An antibody Fv against a Streptomyces WYL domain-containing protein

The target is a WYL domain-containing protein from Streptomyces, possibly just one domain of it: MSVTVRLPENGLALARRILGTRIHDVSDAVNGSCTVVVRYPDIESVRQLLQFGDHIEVLTPETARKRISQLARDLVERHSTPAS

The starting binder is an antibody Fv: VH: QVQLTESGPGLVAPSQSLSITCTVSGFSLTSHYVHWVRQPPGKGLEWLVVIKSDSEKGYNSALKSRLSISKDNSKSQVFLKMNSLQTDDTAMYYCARGPVMEYWGQGTTLTVSS VL: DIELTQSPATLSVTPGDSVSLSCRASQSVDKALHWYQQKSHESPRLLIKYVNLLESGIPSRFSGSGSGTDFTLSINSVETEDFGMYFCQQNMDEPYTFGGGTKLEIK

Co-folded model of the target and the binder:
Amino acid sequence: MSVTVRLPENGLALARRILGTRIHDVSDAVNGSCTVVVRYPDIESVRQLLQFGDHIEVLTPETARKRISQLARDLVERHSTPAS
Amino acid sequence: QVQLTESGPGLVAPSQSLSITCTVSGFSLTSHYVHWVRQPPGKGLEWLVVIKSDSEKGYNSALKSRLSISKDNSKSQVFLKMNSLQTDDTAMYYCARGPVMEYWGQGTTLTVSS
Amino acid sequence: DIELTQSPATLSVTPGDSVSLSCRASQSVDKALHWYQQKSHESPRLLIKYVNLLESGIPSRFSGSGSGTDFTLSINSVETEDFGMYFCQQNMDEPYTFGGGTKLEIK
């Protein structure tokens, strides 16, 4: 599945190291941001994008946007209580 | 600087095959998609085919049986072939870099006529 | 195949007018909708990608909106250089179809 993300130009070098051959296209930067096409085998694999914190936005598809949002909410819930 | 340049035969007889080449510079074919798009005189744009970074391909549904695409990454060239040409295949043929077509060639005209 | 229907087919305006061009998809394309301009005897030029992201060098009088099936390209205060053809395109699913185009012409 193809996932299109927006990320800052200054994060592109790191994105290339993390994502590697999953990167299938990189736009020229506009106003300090690039769009990047990333290929994943399935929807669950998009969790790799969480490594970028709030420096990445999934543009398409909506299913990937929703999955990232849900994963973030789950992490917030998990870490809202003291460790046992 | 990114450039794409189409080269083709110009004039072809009906029932023959089209072979056109897109020569690219300023980027690697292993990092970007290349599309072919045509435009008949006075008409709109028709997407034909894409070859992707990993050489995966996608085709116009109506034309799939007549189209083939390939590339040579080391020569920075993309090749389009279209079989069984008819006069309504007369058009300007463009190559463009994408998945969103940020860069376009100047186009090459194909005329299909006896 | 995802069909893109552009309207109107022709839009006649005076420089200084503000206009909106419509693109409607036969099924959802999420935000995978892009706009191109083509002037006479020129190659198409990408204006806006992913609904509302302006390409480098595109004047800010151009803007895009929409999602799903209904999309709009807006030009605030049309200038003489803006006359030409406008095409939408989707890359959600193959084939990556274009709309039929809207001709923006001087009144």

The site is mostly strand surface, including T4, R6, H24 to V26, T35, V37, R39, L59 and T60, together with the loop from S27 to V30, loop residue P61 and helix residue E62. At the start, VH lies along H24 to D28 and reaches V37 and R39, while VL meets T4, R6, S27, T35, L59 and E62.

Binder residues always carry VH or VL, and residues without a prefix belong to the target. Numbering is sequential along each chain and follows no antibody scheme. All structures and outcomes here are computed predictions, and nothing has been measured. Each variant is made from, and compared with, the baseline, meaning the best design up to that point.

Q: What does VL S56H, in CDR-L2, do?

A: Computed binding stays about level. The serine only grazes V30, and so does the histidine, so the larger side chain finds no new partner. Elsewhere VH Y33 gains a hydrogen bond to H24, with no evident benefit. The edit is not kept.

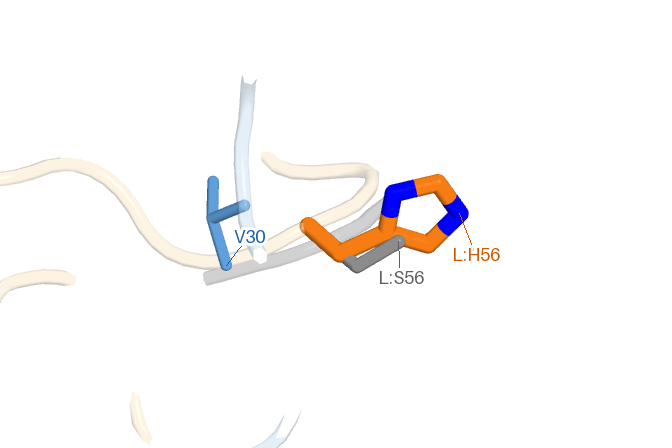
VL S56H beside V30, with the old side chain in gray, the new one in orange and target residues in blue. The close-ups each come from a single predicted structure, whose polar contacts are dashed; the description keeps to bonds found in a majority of the models.

Q: What happens with VH S31M, VH Y33H, VL A32L and VL L54M together?

A: This variant is expected to be a much weaker binder, and the model cannot place it reliably on the target. In the baseline, VH Y33 in CDR-H1 rests against H24. The others make only faint contact: VH S31 with H24 to V26, VL A32 with T60 and VL L54 with V30. Losing the tyrosine is a plausible cause, but this variant cannot separate the edits. All are dropped.

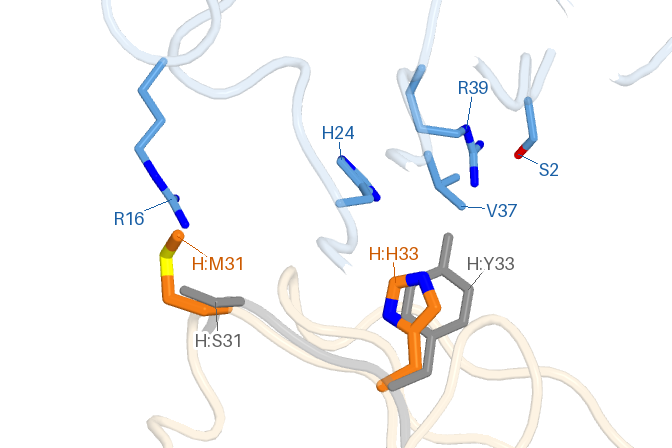
VH Y33H and VH S31M, overlaid on the baseline's pose, with S2, R16, H24, V37 and R39.

Q: How does VL L54R, in CDR-L2, fare?

A: It is expected to leave affinity about the same. Like the leucine, the arginine just brushes V30. It forms no salt bridge, so its charge apparently goes unused. The baseline stands.

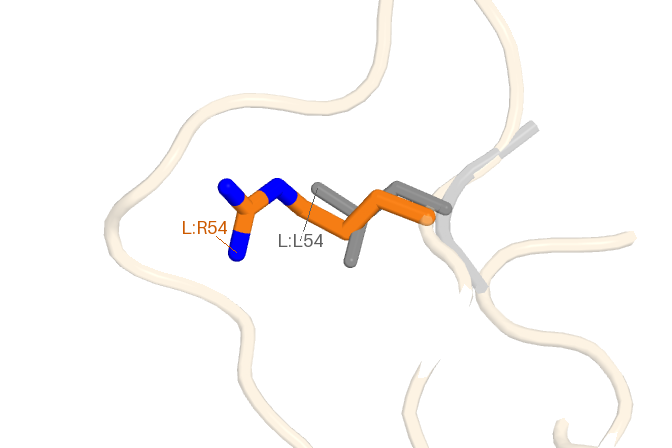
VL L54R, with no target residue near enough to draw.

Q: What is the effect of VH G98K, in CDR-H3?

A: Computed binding falls sharply, and no trustworthy pose emerges. The glycine lies at the edge of contact with D25, so a lysine might seem well placed to pair with that acid. But glycine takes up little room and allows unusual backbone angles, and the loop may need either property. The glycine stays.

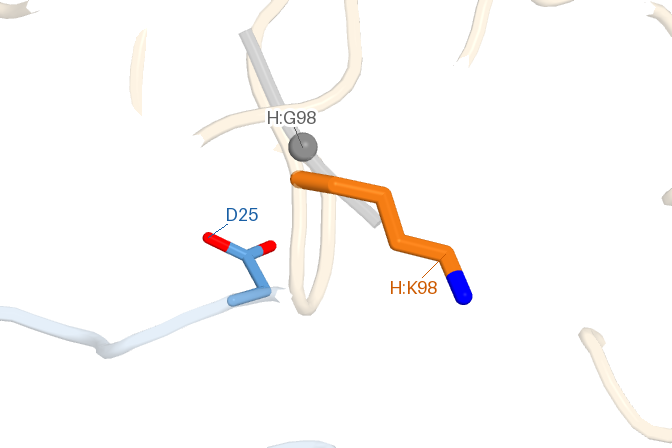
VH G98K and the target's D25.

Q: What about VL Y96L, in CDR-L3?

A: Predicted affinity hardly moves. Neither tyrosine nor leucine makes lasting contact with the target, which fits a position outside the interface. The edit is set aside.

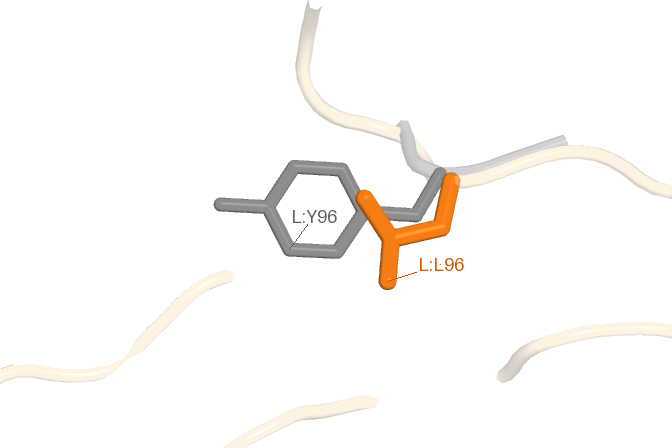
VL Y96L, with no target residue within drawing range.

Q: What happens when VH S53T is paired with VL S56R?

A: The pair is expected to enhance affinity. In CDR-H2, the threonine does what the serine did, lying against H24 and hydrogen bonding to its backbone. The arginine trades a glancing contact with V30 for a salt bridge to D28 and a hydrogen bond to the backbone of A29. VH Y33 also gains its hydrogen bond to H24.

Arginine's length and positive charge suit this acidic loop, which histidine at the same position failed to engage. That makes it the likelier contributor, though neither edit is tested alone. Both enter the baseline.

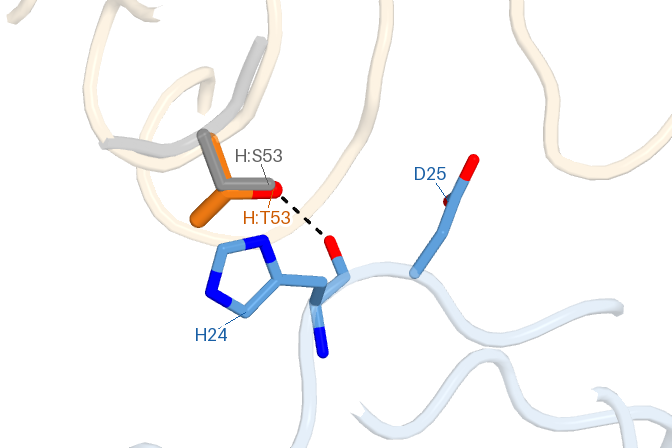
VH S53T with H24 and D25.

Q: How does VL D30K, in CDR-L1, fare?

A: It is expected to reduce affinity greatly, and the complex has no dependable pose. The aspartate sits against E62 and hydrogen bonds to its backbone. Judged by charge alone, lysine should suit a neighbouring glutamate. However, a short carboxylate can accept a hydrogen bond from a backbone NH and a lysine side chain cannot, which probably matters more here. The aspartate is retained.

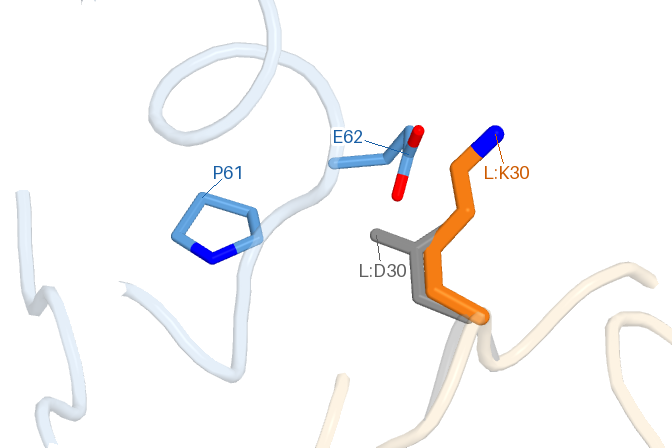
VL D30K, overlaid on the baseline's pose, with P61 and E62.

Q: What does VL D30F do at the same position?

A: Computed binding goes down, though less steeply than with lysine. The ring lies against E62 and R65, but the hydrogen bond to the E62 backbone is gone. Both replacements suggest that this polar contact is worth more than added bulk. The baseline is unchanged.

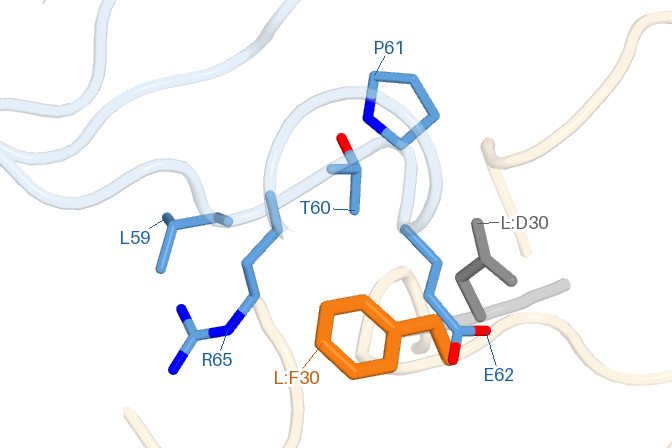
VL D30F with L59, T60, P61, E62 and R65.

Q: What is the effect of VH Y33H alone?

A: The variant is expected to be a far weaker binder, with no reliable placement. In this baseline the tyrosine covers H24 and D25, hydrogen bonds to H24, and reaches D25 with a hydrogen bond from its own backbone. Histidine is shorter and more polar, and probably cannot span the same surface. This edit could also be enough to explain the earlier loss in the variant that included it. The tyrosine stays.

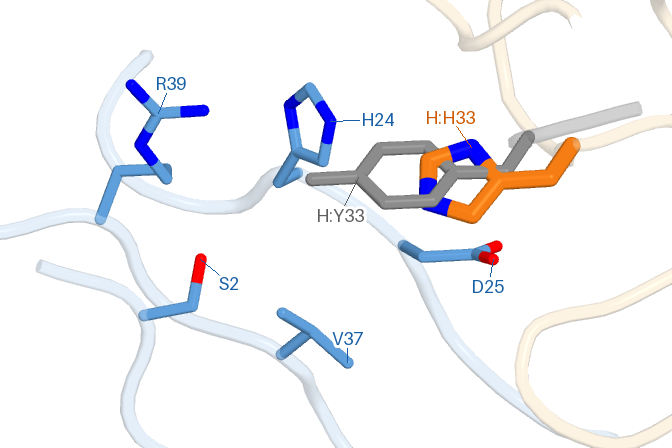
VH Y33H with S2, H24, D25, V37 and R39.

Q: What about VL M92H, in CDR-L3?

A: This edit is expected to enhance affinity. The methionine only skims P61, and the histidine has no persistent target contact at all, so the contacts do not explain the gain. The histidine joins the baseline.

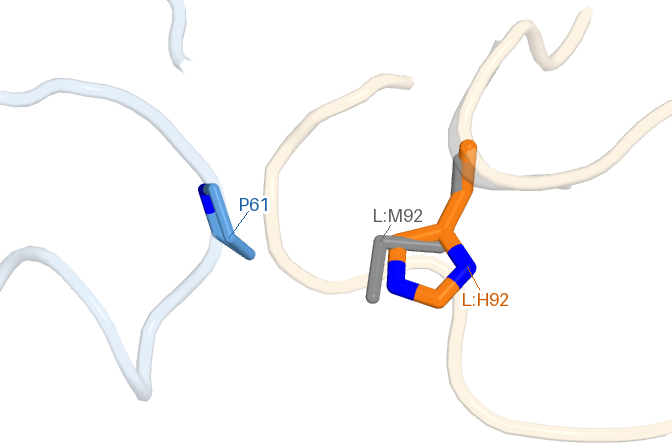
VL M92H near P61.

Q: What happens with VH S31A, VH Y33R, VH P99R and VH Y103D together?

A: Computed binding drops a long way, and the pose becomes uncertain. VH S31 makes little contact, but VH Y33 holds H24, VH P99 rests on D25 and V37, and VH Y103 lies against D28 and hydrogen bonds to it. The variant replaces those rings with charged side chains and may set an aspartate against D28. Any of these could hurt, and no single edit can be blamed. None is kept.

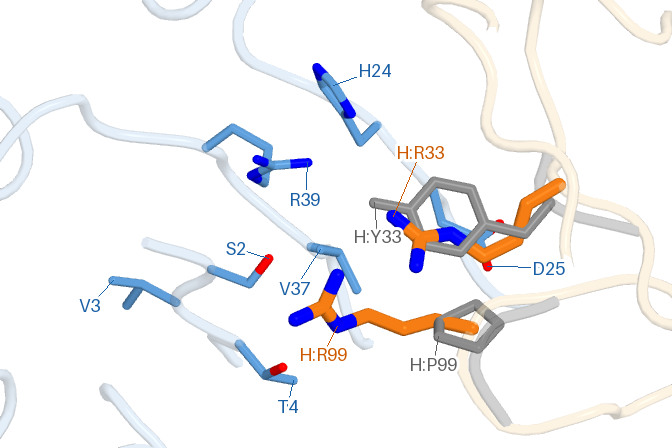
VH Y33R and VH P99R, overlaid on the baseline's pose, with S2, T4, H24, D25, V37 and R39.

Q: How does VH P99Y, in CDR-H3, fare?

A: The tyrosine variant is expected to be a stronger binder. It rests on D25 and V37, as proline did, but its broad ring may cover this patch of strand more fully. VL also picks up contacts: VL D30 settles against P61 and framework residue VL K49 against T35, although VL D30 now sits close to the like charge of E62. This becomes the baseline.

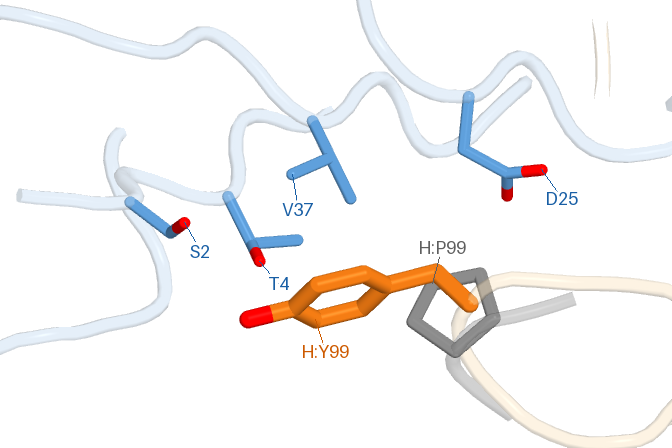
VH P99Y with S2, T4, D25 and V37.

Q: What does VL K31R, in CDR-L1, do?

A: Computed binding is essentially unchanged. The charge is conserved, and both side chains make only slight contact with L59 and T60. VH Y99 gains a contact with S2, to no clear effect. The edit is not adopted.

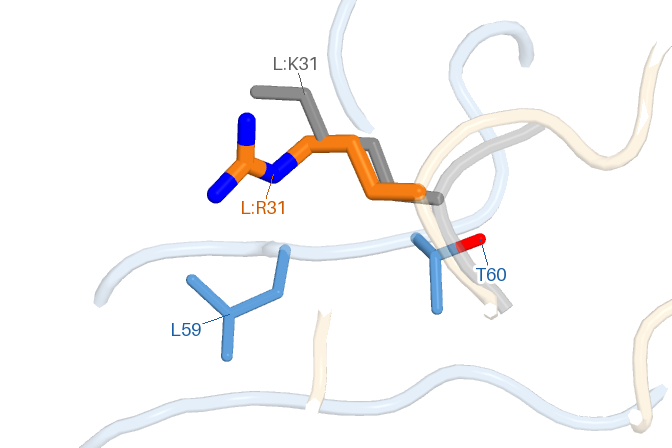
VL K31R beside L59 and T60.

Q: What is the effect of VH S31Q, in CDR-H1?

A: Predicted affinity holds steady. Serine grazes H24, while the longer glutamine grazes both H24 and D25 without forming a hydrogen bond. The baseline stays as it is.

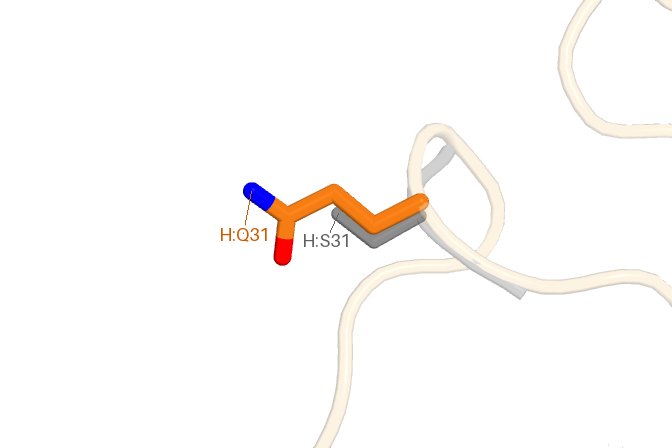
VH S31Q, with no target residue close enough to draw.

Q: What happens with VH S31Q, VH T53V, VL K31R and VL V51I together?

A: Computed binding goes up. VH T53 has only a light contact with H24 in the current baseline, whereas valine, similar in shape but nonpolar, sits against it. VL R31 now rests on L59. VH Q31 remains at the margin of H24 and D25, and VL position 51, in CDR-L2, has no lasting target contact with either side chain.

VH S31Q and VL K31R each made little difference alone, so the gain may come from the valine, the isoleucine or the combination. All four edits are carried forward.

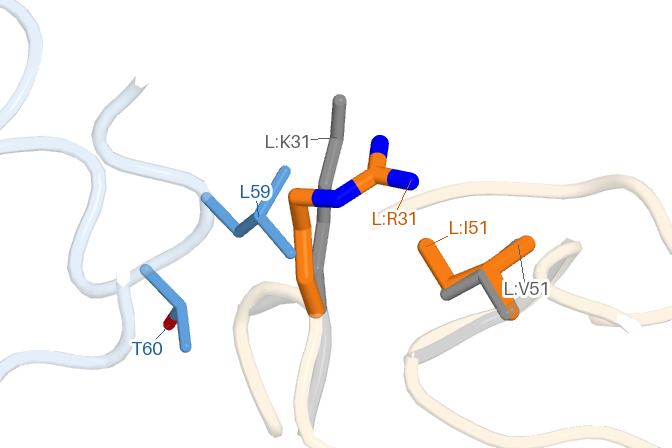
VL K31R and VL V51I with L59 and T60.

Q: What about VL L54V?

A: The variant is expected to bind about as well as the baseline. Valine just brushes V30, as leucine and arginine do, so this position seems tolerant of changes in size and charge. The leucine remains.

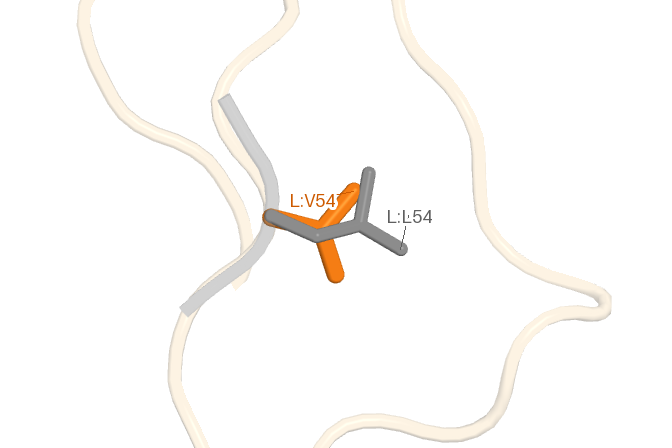
VL L54V, with no target residue near enough to be shown.

Q: How does VH Y99R fare?

A: It is expected to reduce affinity. Arginine keeps the tyrosine's contacts with D25 and V37, including the hydrogen bond from its backbone to D25, but forms no salt bridge. Elsewhere, the hydrogen bonds from VH Y33 to H24 and from VL D30 to T60 disappear. New contacts of VL Y50 with L59 and VL L53 with R6, and relief of the like-charge approach of VH K52 to R39, evidently do not compensate. A flexible, charged chain may seat the Fv less well than an aromatic ring. The tyrosine is kept.

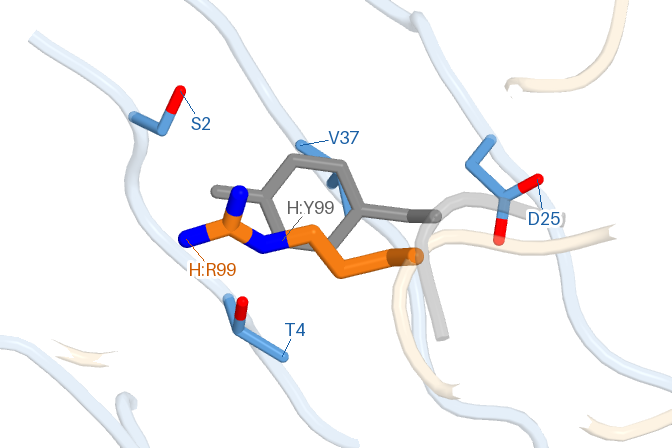
VH Y99R with S2, T4, D25 and V37.

The best design overall differs from the start by VH S31Q, VH S53V, VH P99Y, VL K31R, VL V51I, VL S56R and VL M92H. It is expected to be a much stronger binder than the starting Fv, and its interface is modelled with confidence.

Its sequence is: VH: QVQLTESGPGLVAPSQSLSITCTVSGFSLTQHYVHWVRQPPGKGLEWLVVIKVDSEKGYNSALKSRLSISKDNSKSQVFLKMNSLQTDDTAMYYCARGYVMEYWGQGTTLTVSS VL: DIELTQSPATLSVTPGDSVSLSCRASQSVDRALHWYQQKSHESPRLLIKYINLLERGIPSRFSGSGSGTDFTLSINSVETEDFGMYFCQQNHDEPYTFGGGTKLEIK

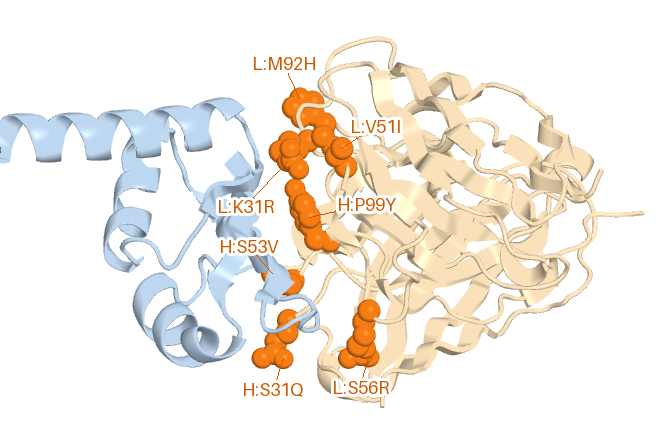
The whole final complex, with the target in pale blue, the binder in pale orange and side chains that differ from the start as orange spheres.

Against this target, the predictions favor aromatic cover for the strands: tyrosine at VH 33 on H24, and tyrosine at VH 99 on D25 and V37. They favor glycine over lysine at VH 98, and a short hydrogen-bond acceptor, aspartate, at VL 30 for the E62 backbone, despite the like charge. Arginine at VL 56 for D28 and a small nonpolar side chain at VH 53 for H24 also look suitable, though each arrived with other edits. Histidine at VL 92 is favored for reasons the contacts do not show.

The final model also has VH H32 hydrogen bonding to D25, VH Y103 to D28, VL K49 to S27 and T35, and VL Y50 to T4, plus a salt bridge from VH E56 to R39. None of these is tested by a single edit. Changes tried at VL 54 and VL 96 matter little.

The predictions argue against replacing VH Y33 or VL D30, and against adding a positive charge merely because an acid is near. That goes badly at VH 98, VH 99 and VL 30, where shape and backbone hydrogen bonding appear to count for more.